# Mutating a nanobody against SsrA-binding protein

The target is SsrA-binding protein from the Microgenomates group, a partner of tmRNA in the rescue of stalled bacterial ribosomes.

Target sequence: MTRVLSKTKPILNKKASFNYNLLDKFEAGIVLTGNEIKQVRAGKVSLTDSYVIVRDGEAFLINAYVAPYEKAAETSADPRQSRKLLLNKREVDFLIGKLAGSNLTIVPTRLYFRRNYAKIQIALAAGKKKYDKREAIKKREEQREAEKLLRRAKLEAQKQSTN

Starting nanobody (VHH): QVQLVESGGGMVQPGGSLRLSCAASGFTVSSYLMSWVRRAPGKGPEWVSDIDSSEGRTWYADSVKGRFTISRDNAKNTLYLQMNSLKPEDTALYYCARPPHPPYGGPGHWGQGTQVTVSS

Backbone model:
């Protein structure tokens, strides 16, 4: 029986399975500042519209919201700054391989504590999209072309950096 | 609507420098991860650099590390790419982009590109 040391409820990305077909899942560590840890324990965090990128053999959580600490100094950190995720090399290499030449993305599904360490579950994801007739088909084709060009460029650079 | 307009390209000798600019309208640049991508003649697109919504993290392709610097000016809503020690291999059409955020995150947004030519 695994004992949970924190009584904080997991923070869910409530729309993840609604917006995506979720595939392979991974548990990662997440690097947070001390103020961010306090805010996550207080539940002042949102995973809505966040996602994960892989760069230079490392994974980063993008666009997740962690509320500013109320007693922070005049200069406060960006509540949506990127945060490094901790995965082993085998997991990173698997993600890079799966993303190559595909329209997959990576999304967080939940953020929680295990033995006082912040953990985040991430999943490979394929988008779900409803069509309007002609207009949606035309816009989707244009979007697919742009996404393919940009993703291929990013994944090509990532493959070169993982050596 | 969202517009990205690149400028600052031109012809330069090897070893030279250029600074590319990307003026954005219709959204706040500092709220998004932004990218530079290039396309050399006869080749597919090559990712160059990302900057996150905070200025704390930047990422570069291995081919440009140590020579190129991505930045932005939030007051001018403008993204930059400082390119130093340019090589003939850097010859390409350079685009700034707000990349698509998963397939349901809406379409990616690209500018028209600015040409950089590095030759003797």
């Amino acid at each position: 029986m695994t004992r949970v040391l924190s009584k904080t409820k997991p923070i869910l990305n409530k729309k993840a399975s609604f917006n995506y077909n979720l595939l392979d899942k991974f548990e990662a560590g997440i690097v947070l500042t001390g103020n961010e840890i306090k805010q996550v324990r207080a539940g002042k965090v949102s995973l809505t519209d966040s996602y994960v990128i892989v760069r230079d053999g490392e994974a980063f959580l993008i666009n997740a919201y962690v509320a500013p600490y109320e007693k922070a100094a005049e200069t406060s950190a960006d509540p949506r700054q990127s945060r490094k995720l901790l995965l082993n090399k085998r997991e990173v290499d698997f993600l890079i391989g799966k993303l190559a030449g595909s329209n997959l993305t990576i999304v967080p599904t939940r953020l929680y504590f295990r033995r006082n360490y912040a953990k985040i579950q991430i999943a490979l994801a394929a988008g779900k999209k409803k069509y309007d007739k002609r207009e949606a088909i035309k816009k989707r084709e244009e979007q697919r072309e742009a996404e393919k060009l940009l993703r291929r460029a990013k994944l090509e650079a990532q493959k070169q950096s993982t050596n | 609507q969202v517009q990205l307009v690149e400028s600052g390209g031109g012809m330069v000798q090897p070893g030279g420098s250029l600074r590319l600019s990307c003026a954005a309208s219709g959204f706040t640049v500092s709220s998004y991860l932004m990218s530079w991508v290039r396309r050399a003649p006869g080749k597919g697109p090559e990712w160059v650099s990302d900057i996150d919504s905070s200025e704390g993290r930047t990422w570069y392709a291995d081919s440009v590390k140590g020579r190129f610097t991505i930045s932005r000016d939030n007051a001018k809503n403008t993204l930059y790419l400082q390119m130093n020690s340019l090589k003939p291999e850097d010859t390409a059409l350079y685009y700034c982009a707000r990349p698509p955020h998963p397939p349901y995150g809406g379409p990616g947004h690209w500018g028209q590109g600015t040409q950089v030519t590095v030759s003797s």

The site spans strand residues of the target, including Y20, Y51, I53, R55, F60 and I62, and loop residues such as D49, D56, D78, R80 and S82. Numbering runs sequentially along each chain and follows no antibody scheme.

All structures and binding outcomes here are computed predictions, and none comes from an experiment. Each mutant is made from, and compared with, the best design so far, called the parent.

1. Problem: What does S31N do in the binder's CDR1? Solution: It is computed to be favorable, and this mutant becomes the parent. Neither serine nor asparagine touches the target steadily. The pose shifts, and binder P103 replaces binder H101 against target D49, so the benefit may be indirect.

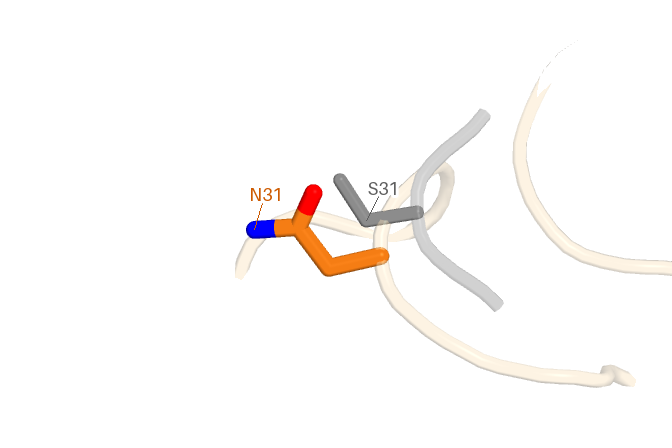
S31N, with the old side chain gray and the new one orange; target residues, blue in close-ups, are too distant to appear here. These views use one predicted model apiece and draw its polar contacts as dashes; the description keeps to bonds found in a majority of the models.

2. Problem: How does E55D, a shorter acid in CDR2, fare? Solution: The mutation is computed to be unfavorable. The glutamate has no steady target partner, yet the aspartate mutant cannot be placed confidently on the target. The contacts do not explain this result.

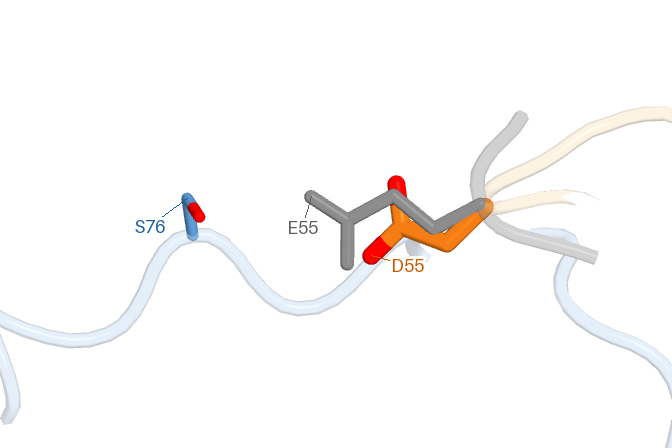
E55D laid onto the parent's pose, near target S76.

3. Problem: What happens when Y104Q swaps a CDR3 ring for an amide? Solution: The swap is computed to be unfavorable. In the parent, the tyrosine rests against target I137. In a shifted pose, glutamine meets target N19 and Y20 and hydrogen-bonds to the latter. These new contacts apparently do not make up for losing the ring's broad packing surface.

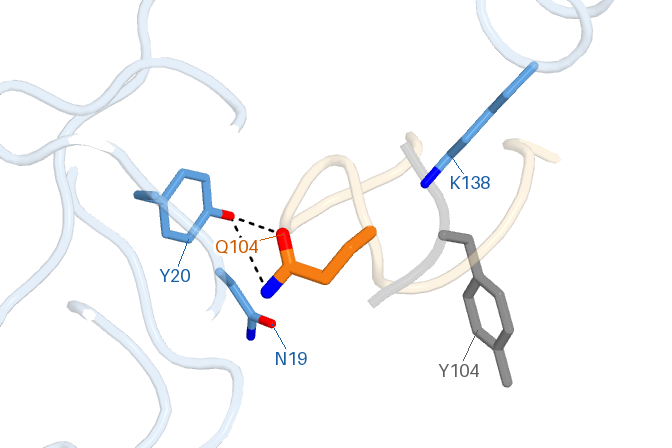
Y104Q with target N19, Y20 and K138, the parent laid onto the new pose.

4. Problem: And Y104E, an acid at the same position? Solution: This is computed to be strongly unfavorable. The ring that lies against target I137 is again removed, and now no reliable pose emerges. Glutamate is close to glutamine in size, so its charge probably accounts for the extra cost.

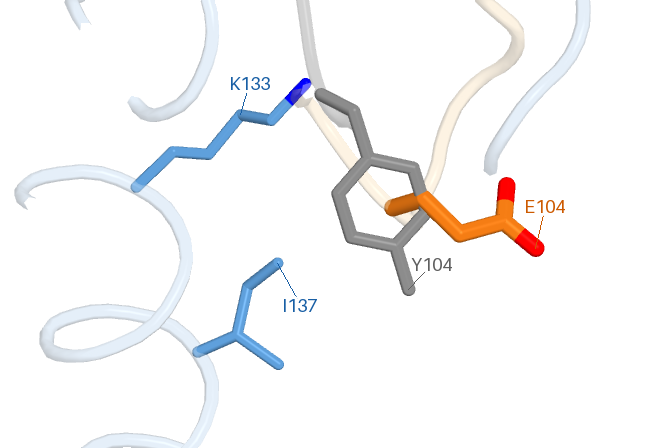
Y104E on the parent's pose, with target K133 and I137.

5. Problem: What comes of placing a long cation in CDR2 with S54R? Solution: The result is computed to be strongly unfavorable. The serine sits against target D78 and hydrogen-bonds to it through the backbone. Arginine could in principle pair with that acid, but the mutant has no dependable pose, which suggests there is too little room.

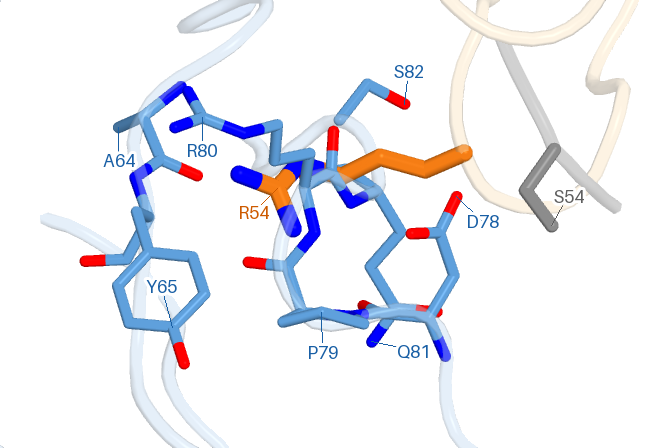
S54R on the parent's pose, with target residues including D78, R80 and S82.

6. Problem: How does D50I, from acid to hydrocarbon in CDR2, compare? Solution: It is computed to be highly unfavorable. Binder D50 forms a salt bridge with target R55. Isoleucine offers no charge to pair with the arginine, a likely reason that the mutant's placement becomes uncertain.

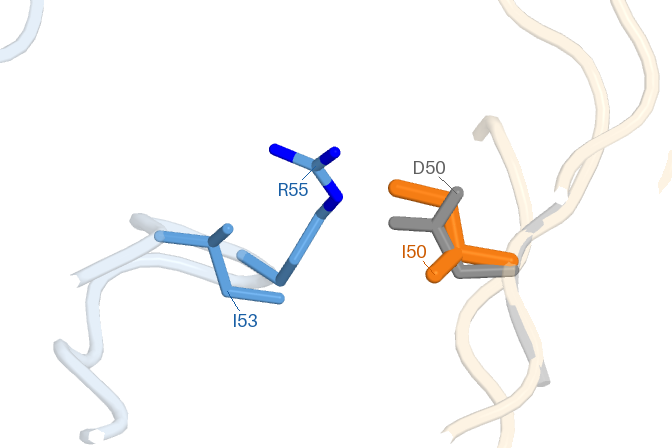
D50I on the parent's pose, beside target I53 and R55.

7. Problem: What is the effect of P103A in CDR3? Solution: Alanine is computed to be unfavorable here. The proline lies against target D49, and without it no convincing pose is found. Proline restricts the backbone, so it may help shape the loop as well as supply a contact.

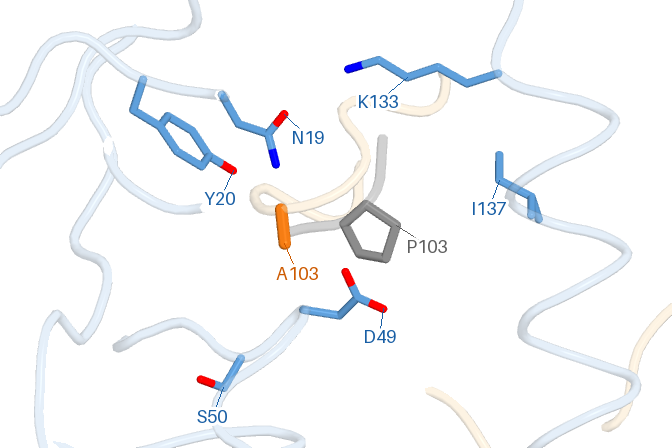
P103A among target residues including N19, Y20 and D49.

8. Problem: What about a ring in CDR2, through S54H? Solution: The mutation is computed to be unfavorable. Serine's close fit against target D78 gives way to an uncertain pose. Histidine costs less than arginine does, but both results fit a position that prefers a small side chain.

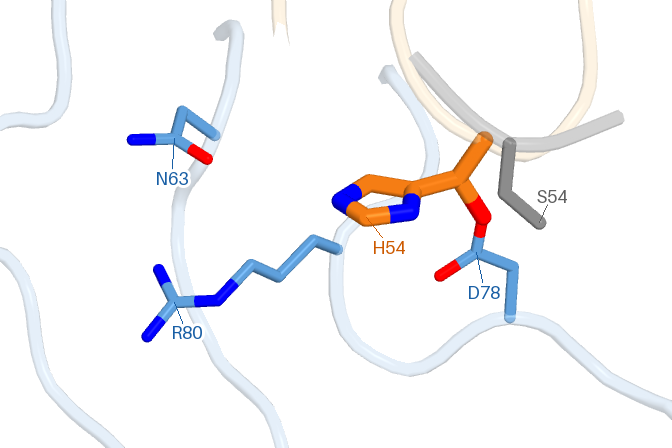
S54H with target N63, D78 and R80.

9. Problem: How does CDR3 respond to H101P? Solution: This change is computed to be favorable and joins S31N in the parent. Histidine leans on target Y51, whereas proline has no steady contact in the shifted pose. The contacts do not explain the gain, though a stiffer loop is one possibility.

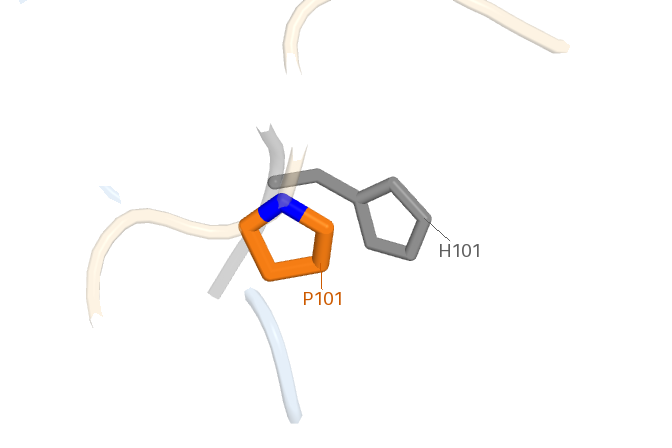
H101P, the parent laid onto the new pose, with no target residue close enough to draw.

10. Problem: What do V29F in CDR1 and E55G in CDR2 do together? Solution: The pair is computed to be favorable, and both are carried forward. Neither position contacts the target steadily, before or after. As the pose moves, binder N31 reaches target R80, while binder D52 loses a hydrogen bond to the target S82 backbone and binder S54 loses one to target D78. Phenylalanine might fill space within the nanobody and glycine might ease a turn, but neither can be credited alone.

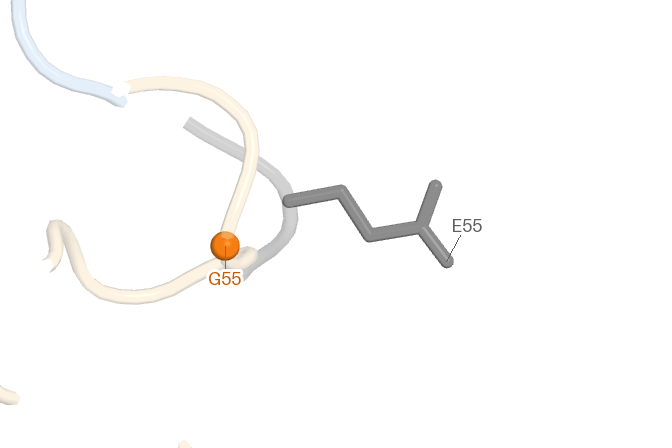
E55G, the parent laid onto the new pose, with no target residue in range.

11. Problem: What follows from adding a charge to CDR3 with P102E? Solution: Glutamate is computed to be strongly unfavorable. The parent's proline rests on target Y20, a common pairing of nonpolar ring and aromatic face. The mutant has no reliable pose, perhaps because a carboxylate suits that surface poorly.

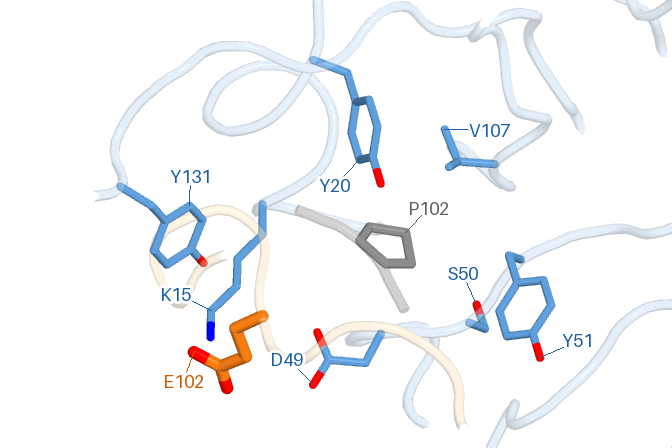
P102E on the parent's pose, with target residues including Y20, D49 and Y51.

12. Problem: What happens when S53A removes a CDR2 hydroxyl? Solution: The removal is computed to be unfavorable. Serine hydrogen-bonds to target D78 and the backbone of target R80, while alanine only grazes them. The pose shifts and binder D52 regains its bond to the target S82 backbone, but that seems not to replace what the hydroxyl provides.

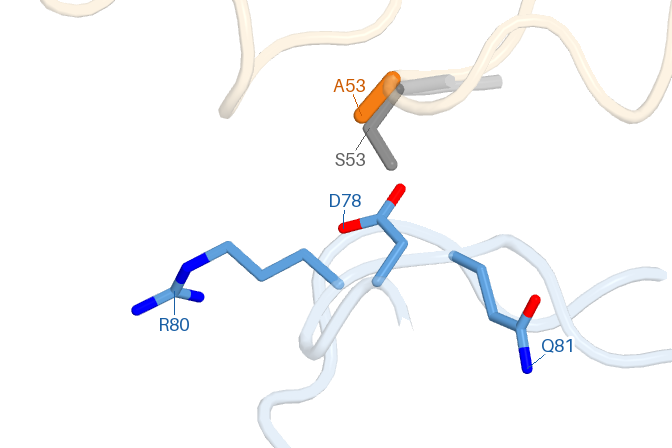
S53A with target D78, R80 and Q81.

13. Problem: How does R57K, one cation for another in CDR2, turn out? Solution: Lysine is computed to be unfavorable. It keeps arginine's packing against target F60 but lacks its hydrogen bonds to the side chain and backbone of target S82. In the altered pose, binder Y32 and P99 meet target N63 and Y51, respectively, while binder D52 stops packing against target S82 and binder S53 loses its bond to target R80. Arginine's branched set of hydrogen-bond donors appears to matter beyond its charge.

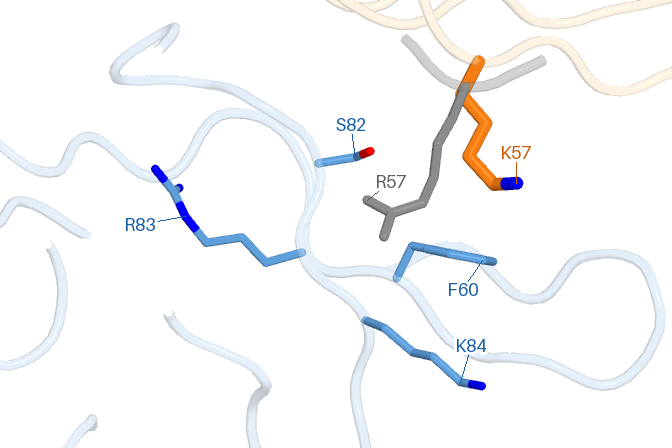
R57K with target F60, S82, R83 and K84.

14. Problem: What does L33R do in CDR1? Solution: It is computed to be unfavorable by a wide margin. Leucine makes a hydrophobic contact with target I62, and the arginine mutant cannot be placed with confidence. Pushing a long, charged side chain onto this nonpolar spot is probably costly.

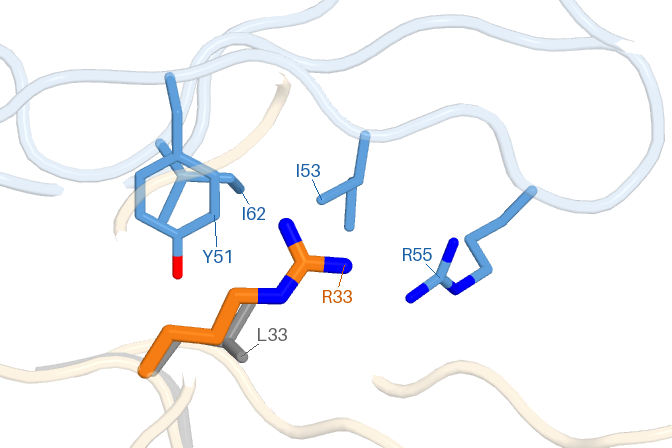
L33R on the parent's pose, with target Y51, I53, R55 and I62.

15. Problem: What if P102G removes a CDR3 side chain altogether? Solution: The effect is computed to be about neutral, and the parent stays. Where proline sits against target Y20, glycine only brushes target Y20 and T105 in a shifted pose. The ring therefore seems dispensable, and the penalty for P102E more likely reflects glutamate's charge or size.

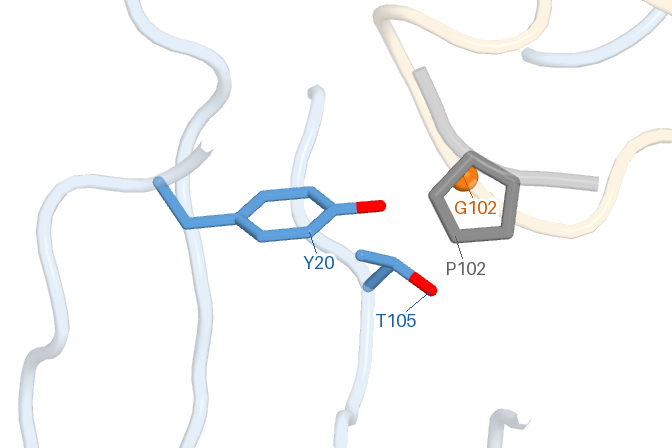
P102G with target Y20 and T105, the parent laid onto the new pose.

16. Problem: How does W59I, a smaller hydrophobe in CDR2, compare? Solution: This mutation is computed to be strongly unfavorable. Tryptophan spreads across target I53, R55 and F60, and with isoleucine the pose is uncertain. A short, branched side chain presumably cannot cover the patch as a flat indole does.

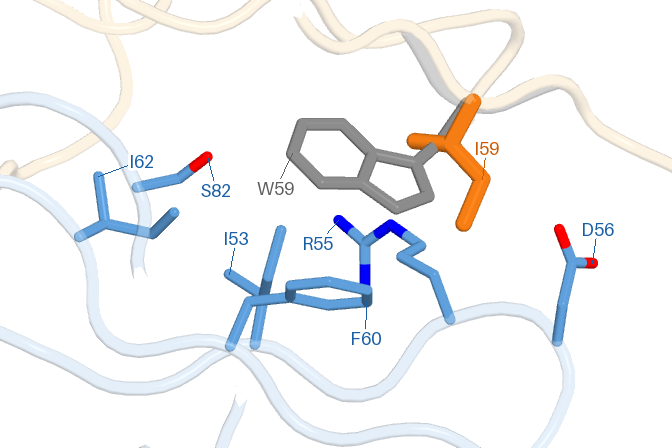
W59I on the parent's pose, with target residues including I53, R55 and F60.

17. Problem: What does a lysine bring to CDR2 in S53K? Solution: The change is computed to be highly unfavorable. Lysine lies against target D78 and forms a salt bridge with it, replacing serine's hydrogen bonds to target D78 and R80. The pose moves: binder P101 reaches target T105, but binder N31 leaves target R80, and binder D52 loses its bond and packing with target S82. The longer side chain seems to gain its ion pair at its neighbors' expense.

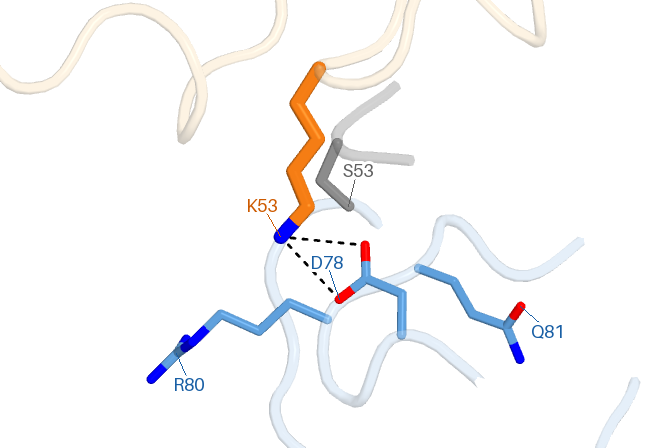
S53K with target D78, R80 and Q81.

18. Problem: How does D50M, a flexible nonpolar residue in CDR2, fare? Solution: Methionine is computed to be strongly unfavorable. The salt bridge to target R55 is no longer possible, and no trustworthy pose appears. Since branched isoleucine and unbranched methionine fare alike, the missing charge is the likeliest cause.

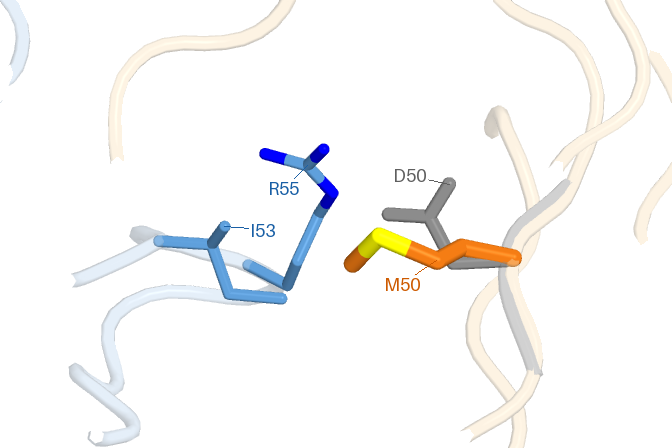
D50M on the parent's pose, beside target I53 and R55.

The best design overall carries V29F, S31N, E55G and H101P. It is computed to be far more favorable than the start, and its interface is predicted with moderate confidence.

Final sequence: QVQLVESGGGMVQPGGSLRLSCAASGFTFSNYLMSWVRRAPGKGPEWVSDIDSSGGRTWYADSVKGRFTISRDNAKNTLYLQMNSLKPEDTALYYCARPPPPPYGGPGHWGQGTQVTVSS

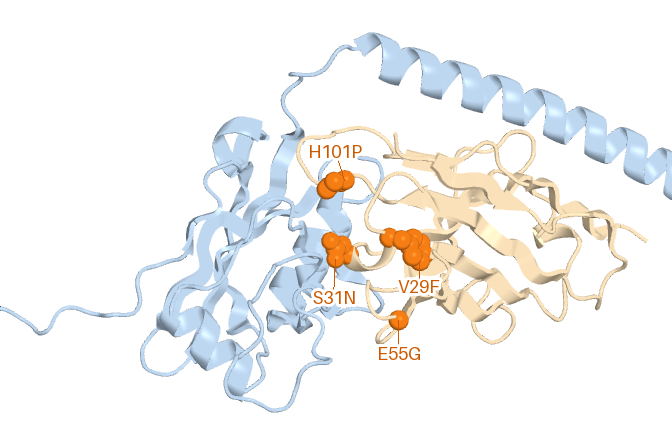
The final complex, with the target pale blue, the binder pale orange and the side chains that differ from the start as orange spheres.

The predictions favor an interface carried largely by CDR2. Against the target's strands, they favor an acid at binder position 50 to pair with target R55, a broad aromatic at binder 59 over target I53, R55 and F60, and a hydrophobe at binder 33 against target I62. Along the target loop from D78 to S82, they favor small serines at binder 53 and 54 and a hydrogen-bonding arginine at binder 57. Binder W47, D52 and K65 also contact target R55, S82 and D56, respectively, though no mutant tests them.

The predicted gains come from residues with no steady contact when introduced, which suggests that loop shape and pose matter too. In CDR3, the predictions favor prolines at 101 and 103 and tyrosine at 104, while 102 tolerates glycine. They disfavor acids at binder 102 and 104, arginine at 33, bulk at 53 or 54, and trading an existing hydrogen-bond network for a new salt bridge.